Q: What surface of the target does the binder cover?

A: The target is a transcriptional repressor from Archangiaceae. The modelled site lies near its C-terminus, on a mostly helical stretch with adjoining loops.

Q: Here is the target sequence: MLEALEETSAARSGRRVGRRRQMRPALPRHVQKREKQLPPTLGNAAKQARNRAGLTQEEVADGAGVATEVYGRMERGLMLPSVPTLLRLCLTLQSTPDVLMGFAPLPAPRQAHEASPVPPGLHDDEDTRRLLRLLARLNRKRIQLLVKVAQGLLAPR

And here is the starting minibinder, 69 residues long: SERARRRTLRNFRRFVEELRRDPTVSAATADYAERMMNAYAGDELLLESFFALFKIFRKRVPALFAPPQ

Backbone model:
Amino acid sequence: MLEALEETSAARSGRRVGRRRQMRPALPRHVQKREKQLPPTLGNAAKQARNRAGLTQEEVADGAGVATEVYGRMERGLMLPSVPTLLRLCLTLQSTPDVLMGFAPLPAPRQAHEASPVPPGLHDDEDTRRLLRLLARLNRKRIQLLVKVAQGLLAPR
Amino acid sequence: SERARRRTLRNFRRFVEELRRDPTVSAATADYAERMMNAYAGDELLLESFFALFKIFRKRVPALFAPPQ
């Protein structure tokens, strides 16, 4: 009884081999297209989130627990992260799986806070936008100095 | 540019003066802002960055500028 079902399934799915061979069989076309586009979609979304967060590839790779070269390949659309690595990327990049996987639109550069885990209102202030633009012009040593000054404001004398 | 640096320095100095006149701002915090302004007065990018940083914290987290309880 159960054996007939398995045998029938193999024979009845009737591979019309070659008829639609160029368009791989069991998945709908829109799913196949989405899957094919996933590596470059994730790479672009990750790169944009990294730029919004003001991080280097090395810093993101450290947060994700991968080698810098491995993360660089992800940004270029040459590989995909495992699910655990994707989690760490979302936390590090302050992004979400739906944005990185292309289910949600990429935030506009000036509207990153609307789709980002960054608290609302942080990017709508003129002084904040000015500081973010200035950070893009500062080298690592100067950014570290800025962080030290900010820490001085947060600490008791 | 030298003109932009001088404009930033003038505005930053005014900001420090406003901090010192504000009774909700501790003298130690105003001194800290002035020290950073003076230490980096010759570096346009850092001066502008520190000025923006202090304005952001003043606006968003004013408690950081308050005297100790």
């Amino acid at each position: 009884m159960l054996e007939a079902l398995e045998e029938t399934s193999a024979a009845r799915s009737g591979r019309r081999v070659g008829r639609r061979r160029q368009m791989r069989p069991a998945l709908p076309r829109h799913v196949q297209k989405r899957e094919k586009q996933l590596p470059p979609t994730l790479g672009n979304a990750a790169k944009q989130a990294r730029n919004r967060a003001g991080l280097t590839q090395e810093e993101v790779a450290d947060g994700a627990g991968v080698a810098t070269e491995v993360y660089g390949r992800m940004e270029r659309g040459l590989m995909l992260p495992s699910v655990p690595t994707l989690l760490r990327l979302c936390l590090t990049l302050q992004s979400t799986p739906d944005v990185l996987m292309g289910f949600a639109p990429l935030p506009a550069p000036r509207q990153a806070h609307e789709a980002s885990p960054v608290p609302p209102g942080l990017h709508d202030d003129e002084d904040t936008r000015r500081l973010l633009r200035l950070l893009a012009r500062l080298n690592r040593k100067r950014i570290q100095l800025l962080v030290k000054v900010a820490q001085g404001l947060l600490a008791p004398r | 540019s030298e003109r932009a640096r001088r404009r930033t320095l003038r505005n930053f100095r005014r900001f420090v003066e406003e901090l010192r006149r504000d009774p909700t701002v501790s003298a130690a915090t105003a001194d800290y802002a002035e020290r950073m302004m003076n230490a980096y007065a010759g570096d346009e990018l850092l001066l502008e960055s520190f000025f923006a940083l202090f304005k952001i914290f003043r606006k968003r987290v004013p408690a950081l500028f308050a005297p100790p309880q």

What kind of evidence is there for comparing its variants?

A: Every structure and binding outcome here is a computer prediction, not a measurement. Each candidate is an edited copy of the parent, the best design so far, and is compared with that parent.

Q: In which direction does p.Leu46Asn, in the binder's third helix, push binding?

A: Downward, by prediction, so the parent stays. The edit replaces a hydrophobic side chain with a polar amide that is less suited to helices. Neither design has a reliable placement on the target, so contacts cannot explain the drop.

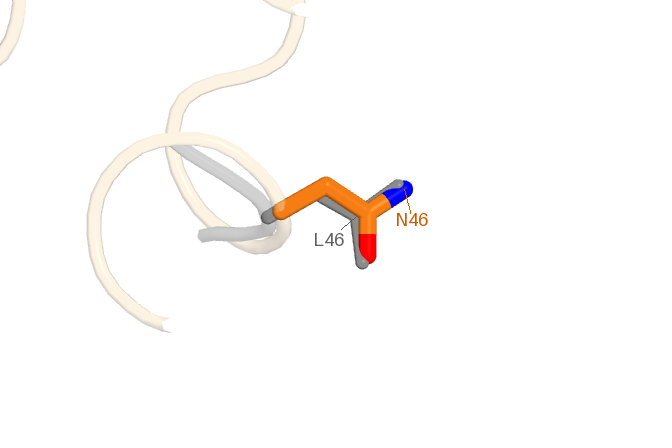
The site of p.Leu46Asn, with the old side chain in gray and the new in orange; target residues, blue in the close-ups, are too distant to appear here. Only one of the repeated predictions is pictured each time, with dashes for its possible hydrogen bonds; the text counts only contacts that most of the models share.

Q: What does p.Asp43Gln, in the loop before that helix, do to the strength of the complex?

A: It is predicted to weaken it, and Asp43 is retained. Glutamine removes a negative charge and lengthens the side chain. How either version sits on the target is uncertain, which leaves the cause open.

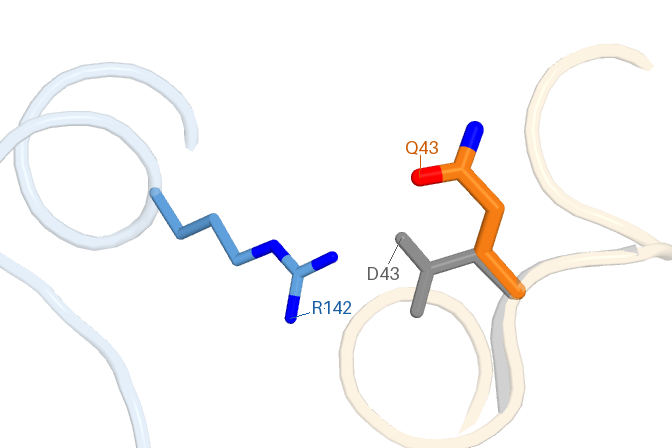
The binder edit p.Asp43Gln, shown with target Arg142.

Q: How is the thermodynamic favourability of binding affected by p.Leu53Phe, in the third helix?

A: It is computed to go down, so Leu53 stays. Phenylalanine is also hydrophobic, but larger and more rigid. It may fit less well, though without a trustworthy arrangement of either complex that is conjecture.

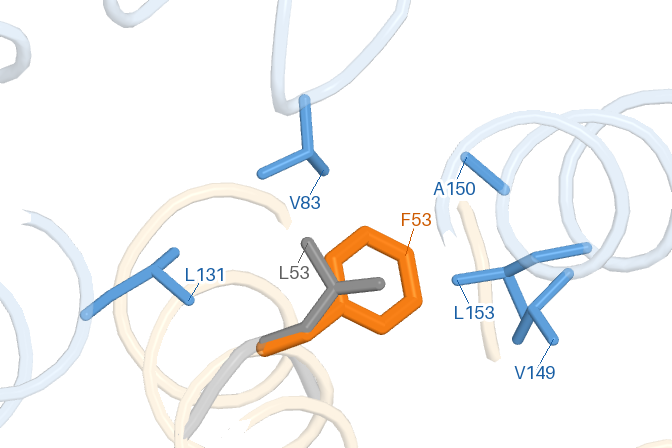
The binder edit p.Leu53Phe among target Val83, Leu131, Val149, Ala150 and Leu153.

Q: Is the p.Ala52Trp candidate, edited one position earlier, predicted to be the better binder?

A: No, it is predicted to be comparable, and the parent is unchanged. Replacing a methyl group with a bulky indole leaves the binder's placement unresolved.

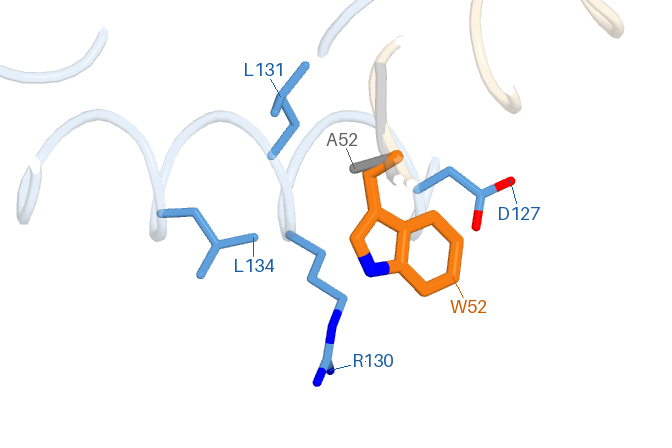
The binder edit p.Ala52Trp, with target Asp127, Arg130, Leu131 and Leu134.

Q: Which way does p.Thr29Ile, in the second helix, move binding?

A: Nowhere; predicted binding stays put, and the edit is dropped. Isoleucine keeps threonine's branched shape while replacing its hydroxyl with hydrocarbon. Neither design docks convincingly enough for contacts to be assigned.

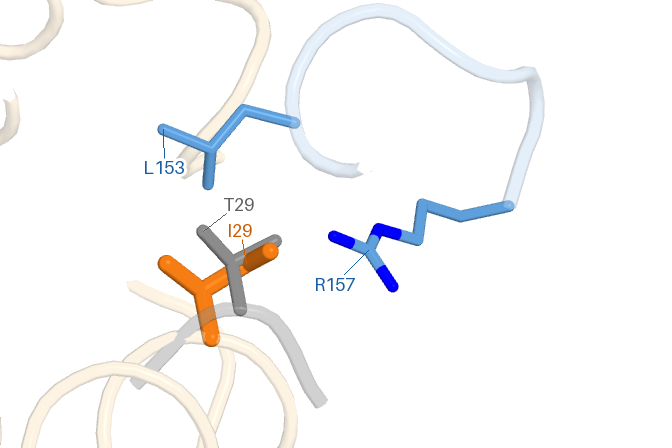
The binder edit p.Thr29Ile, with target Leu153 and Arg157.

Q: What does p.Ala52Leu, in the third helix, do to the strength of the complex?

A: It strengthens it greatly in the prediction, and this candidate becomes the parent. The alanine version has no dependable placement, whereas this one settles with Leu52 against target Asp127, Arg130 and Leu131. Leucine can meet both the target's leucine and the carbon portions of its charged neighbours. It plausibly supplies reach that alanine lacks, in a shape that fits more readily than tryptophan's rigid rings.

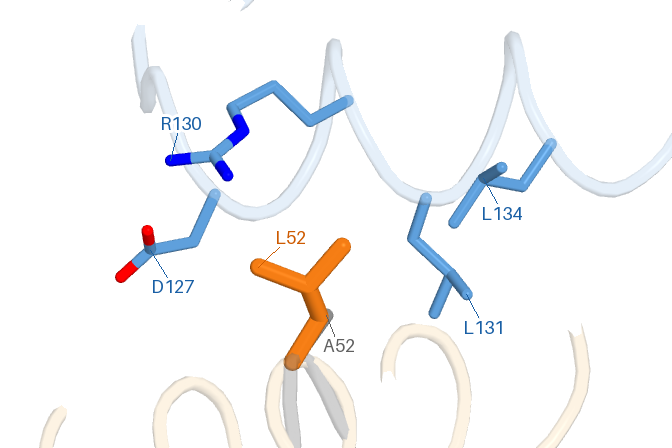
The binder edit p.Ala52Leu, with target Asp127, Arg130, Leu131 and Leu134.

Q: How does the favourability of binding respond to p.Ser49Ala, a helical turn away?

A: It is predicted to go up, and Ala49 joins Leu52 in the parent. Serine and alanine both rest against target Leu146, so the partner is the same. The likely benefit is that no hydroxyl has to be buried beside a hydrophobic side chain. Alanine also favors helix formation more than serine does.

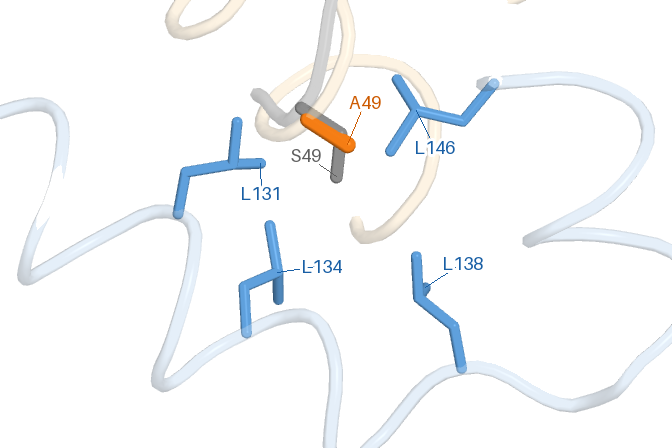
The binder edit p.Ser49Ala among target Leu131, Leu134, Leu138 and Leu146.

Q: Is the p.Leu52Thr candidate expected to bind better than this parent?

A: No, it is predicted to be far worse, so Leu52 remains. Threonine still meets target Asp127, Arg130 and Leu131, but binder Leu53 loses its contact with target Val149, and binder Ile56 with target Thr128. Short, polar and branched close to the backbone, threonine may disturb how the whole helix sits. Keeping the same neighbours does not guarantee the same fit.

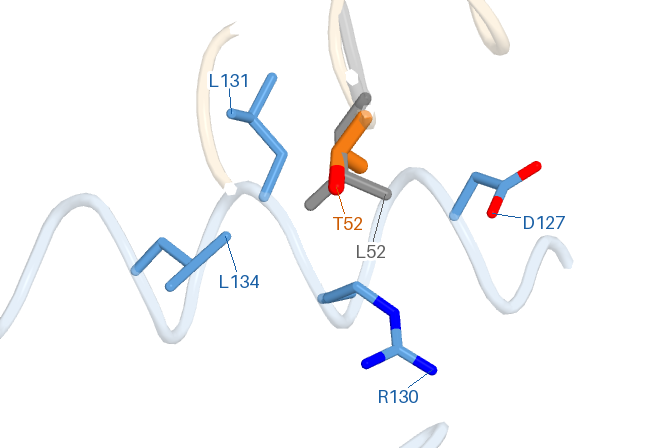
The binder edit p.Leu52Thr, with target Asp127, Arg130, Leu131 and Leu134.

Q: In which direction does p.Phe57Leu, further along the third helix, push binding?

A: Downward in the prediction, and Phe57 is kept. Its ring lies against target Leu153 and Leu154, while leucine only grazes Leu153. Binder Thr29 also loses a hydrogen bond to target Arg157, and binder Leu53 parts from target Val149. The cost may come from those wider shifts as much as from the smaller side chain.

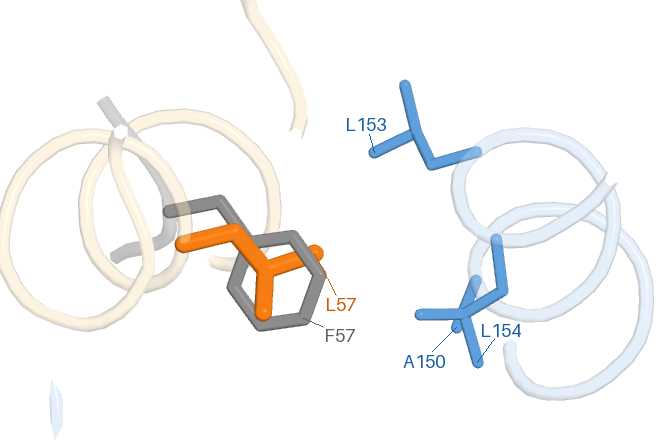
The binder edit p.Phe57Leu, with target Ala150, Leu153 and Leu154.

Q: What effect does p.Phe50Thr, in the same helix, have on the strength of the complex?

A: It strengthens the modelled complex, and Thr50 is carried forward with Ala49 and Leu52. Phenylalanine presses against target Leu145, Leu146 and Val149, whereas threonine just brushes Leu146 and Val149. Elsewhere, binder Tyr40 gains contact with target Val149 and binder Ala49 with target Leu134, although binder Leu46 leaves target Arg142. One reading is that removing the ring lets neighbouring parts of the binder settle closer.

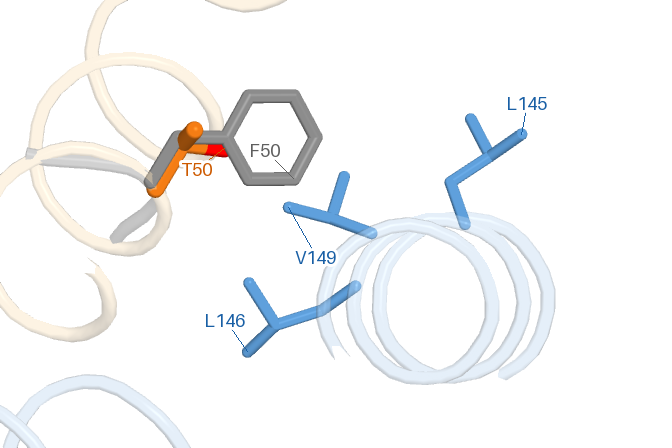
The binder edit p.Phe50Thr, with target Leu145, Leu146 and Val149.

Q: How is the thermodynamic favourability of binding affected by p.Leu52Arg?

A: It is essentially unaffected in the prediction, so the parent keeps leucine. Arginine retains contact with target Asp127 and Arg130 but gives up Leu131. It forms a salt bridge with Asp127 while bringing its positive charge near that of Arg130, effects that may offset each other. Binder Leu45 gains contact with target Arg137, while binder Tyr32 and Ala49 lose target Arg157 and Leu134, respectively. Arginine's long, flexible carbon stem probably substitutes for leucine in a way that threonine cannot.

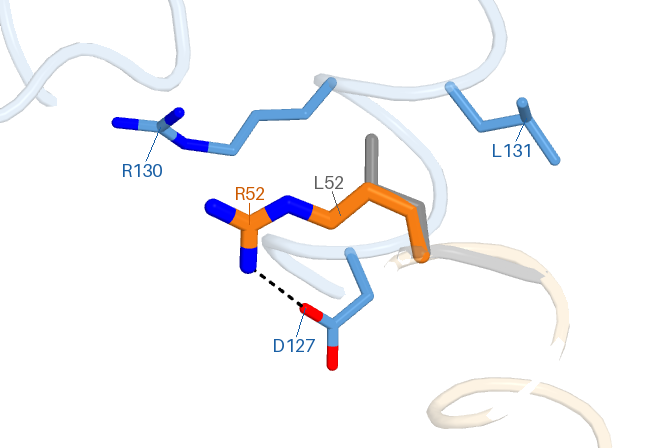
The binder edit p.Leu52Arg, with target Asp127, Arg130 and Leu131.

Q: Is p.Arg60Tyr, late in the third helix, predicted to give the better binder?

A: No, predicted binding is comparable, and Arg60 stays. Arginine hydrogen-bonds to the backbone of target Pro120 and leans on Leu122. Tyrosine lies along target Pro119, Gly121, Leu122 and Asp125, hydrogen-bonding to the Gly121 backbone and to Asp125. Meanwhile, binder Lys55 stops packing against target Asp127. This target loop seems to accept either long side chain with a polar tip, and the broader contact brings no clear advantage.

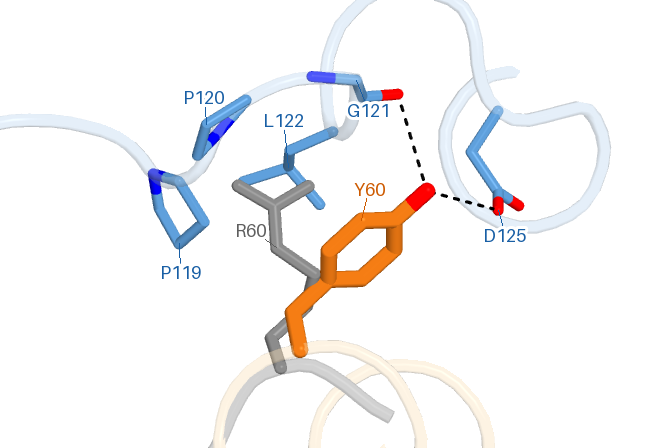
The binder edit p.Arg60Tyr, with target Pro119, Pro120, Gly121, Leu122 and Asp125.

Q: Which way does p.Ile56Lys, a turn earlier, move binding?

A: Steeply downward, by prediction, so Ile56 is retained. Isoleucine nestles against target Asp127, Thr128 and Leu131. Lysine instead makes a salt bridge with target Asp125 and a hydrogen bond to Thr128. Target Asp127 also loses its packing with binder Lys55 and its salt bridge with binder Lys59, and binder Ala49 separates from target Leu134. The new polar interactions apparently cannot repay these losses, perhaps partly because drawing a charge out of water is costly.

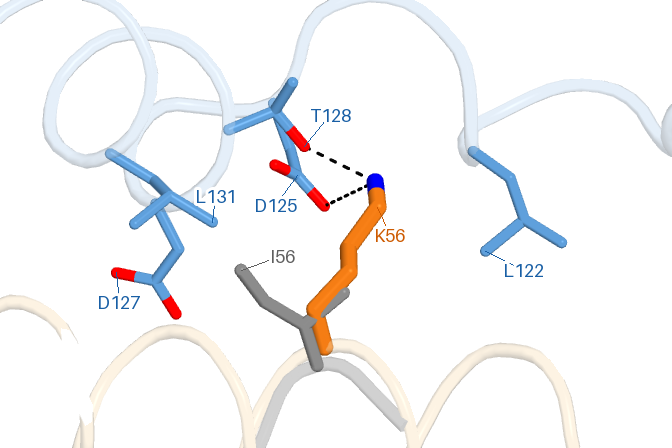
The binder edit p.Ile56Lys among target Leu122, Asp125, Asp127, Thr128 and Leu131.

Q: What does p.Asn11Asp, in the first helix, do to the strength of the complex?

A: Nothing notable is predicted, and the edit is not kept. Neither side chain makes lasting contact with the target, which probably explains why the added negative charge matters little.

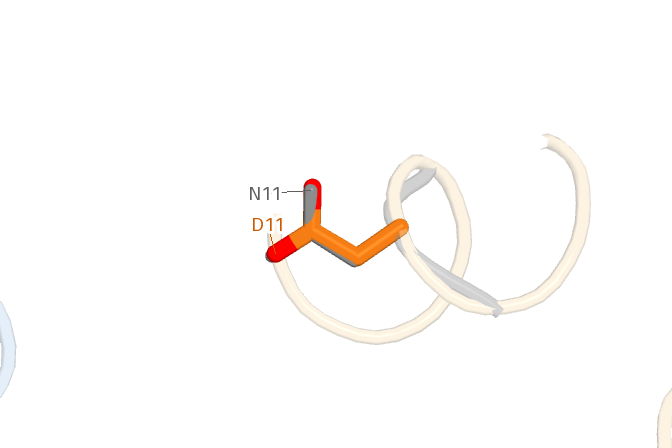
The binder edit p.Asn11Asp, with no target residue near enough to be drawn.

Q: How does p.Phe54Ile, in the third helix, affect the favourability of binding?

A: It is computed to stay about level, and Phe54 remains. The ring contacts target Val149 and Leu153, while isoleucine reaches only Val149. Binder Thr50 now sits against target Val149, and binder Leu53 against target Leu131. In exchange, packing is lost between binder Lys55 and target Asp127, and between binder Phe65 and target Leu153. The gains and losses appear to balance.

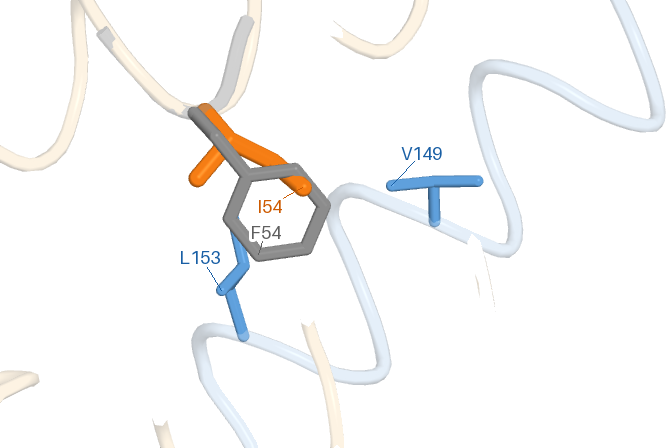
The binder edit p.Phe54Ile, with target Val149 and Leu153.

Q: Is the p.Phe57Ala candidate predicted to be the better binder?

A: No, it is predicted to be about equal, so the parent stands. In this parent Phe57 rests on target Leu153 alone, which alanine hardly reaches. The contacts do not readily explain why alanine is tolerated when leucine is not. The leucine comparison uses an earlier parent, with Phe50 present and the Phe57 ring also touching target Leu154, so the ring's value may depend on its surroundings.

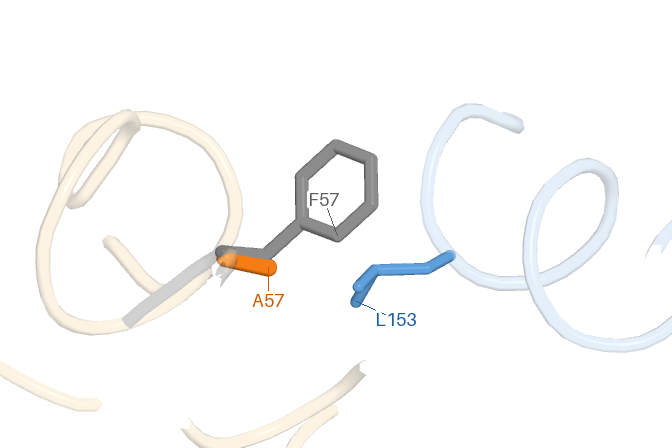
The binder edit p.Phe57Ala, with target Leu153.

Q: Which design comes out best overall?

A: The one combining p.Ser49Ala, p.Phe50Thr and p.Ala52Leu. It is predicted to bind far better than the start, and its interface is modelled with confidence. Its sequence is: SERARRRTLRNFRRFVEELRRDPTVSAATADYAERMMNAYAGDELLLEATFLLFKIFRKRVPALFAPPQ

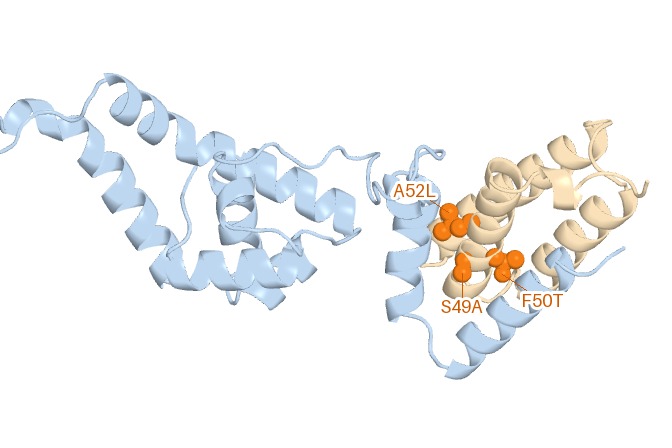
The whole final complex, with the target in pale blue, the binder in pale orange and the side chains that differ from the start as orange spheres.

Q: What does this target want from a binder?

A: The predictions favor a largely hydrophobic face on the binder's third helix. Leu52 and Ile56 cover the patch around target Asp127 and Leu131. Binder Leu45, Leu46 and Ala49 cover target Leu134, Leu138, Leu145 and Leu146, while binder Leu53, Phe54 and Phe57 extend the face across target Val149 and Leu153. Tyr32, Met36 and Tyr40 support it from the second helix. Salt bridges join binder Asp43 to target Arg142, binder Lys55 to target Asp127, and binder Lys59 to target Asp125 and Asp127.

The strongest predicted preferences are for a flexible side chain with enough carbon reach at 52, leucine or arginine, and for hydrophobic isoleucine over lysine at 56. The predictions also favor alanine at 49 and the smaller threonine over phenylalanine at 50. Positions 54 and 60 allow some variation, and the evidence at 57 is mixed, with leucine disfavored in an earlier parent.

They argue against alanine, threonine or tryptophan at 52, and against trading the packing at 56 for a salt bridge. They also favor keeping Asp43, Leu46 and Leu53, although those comparisons rest on uncertain structures.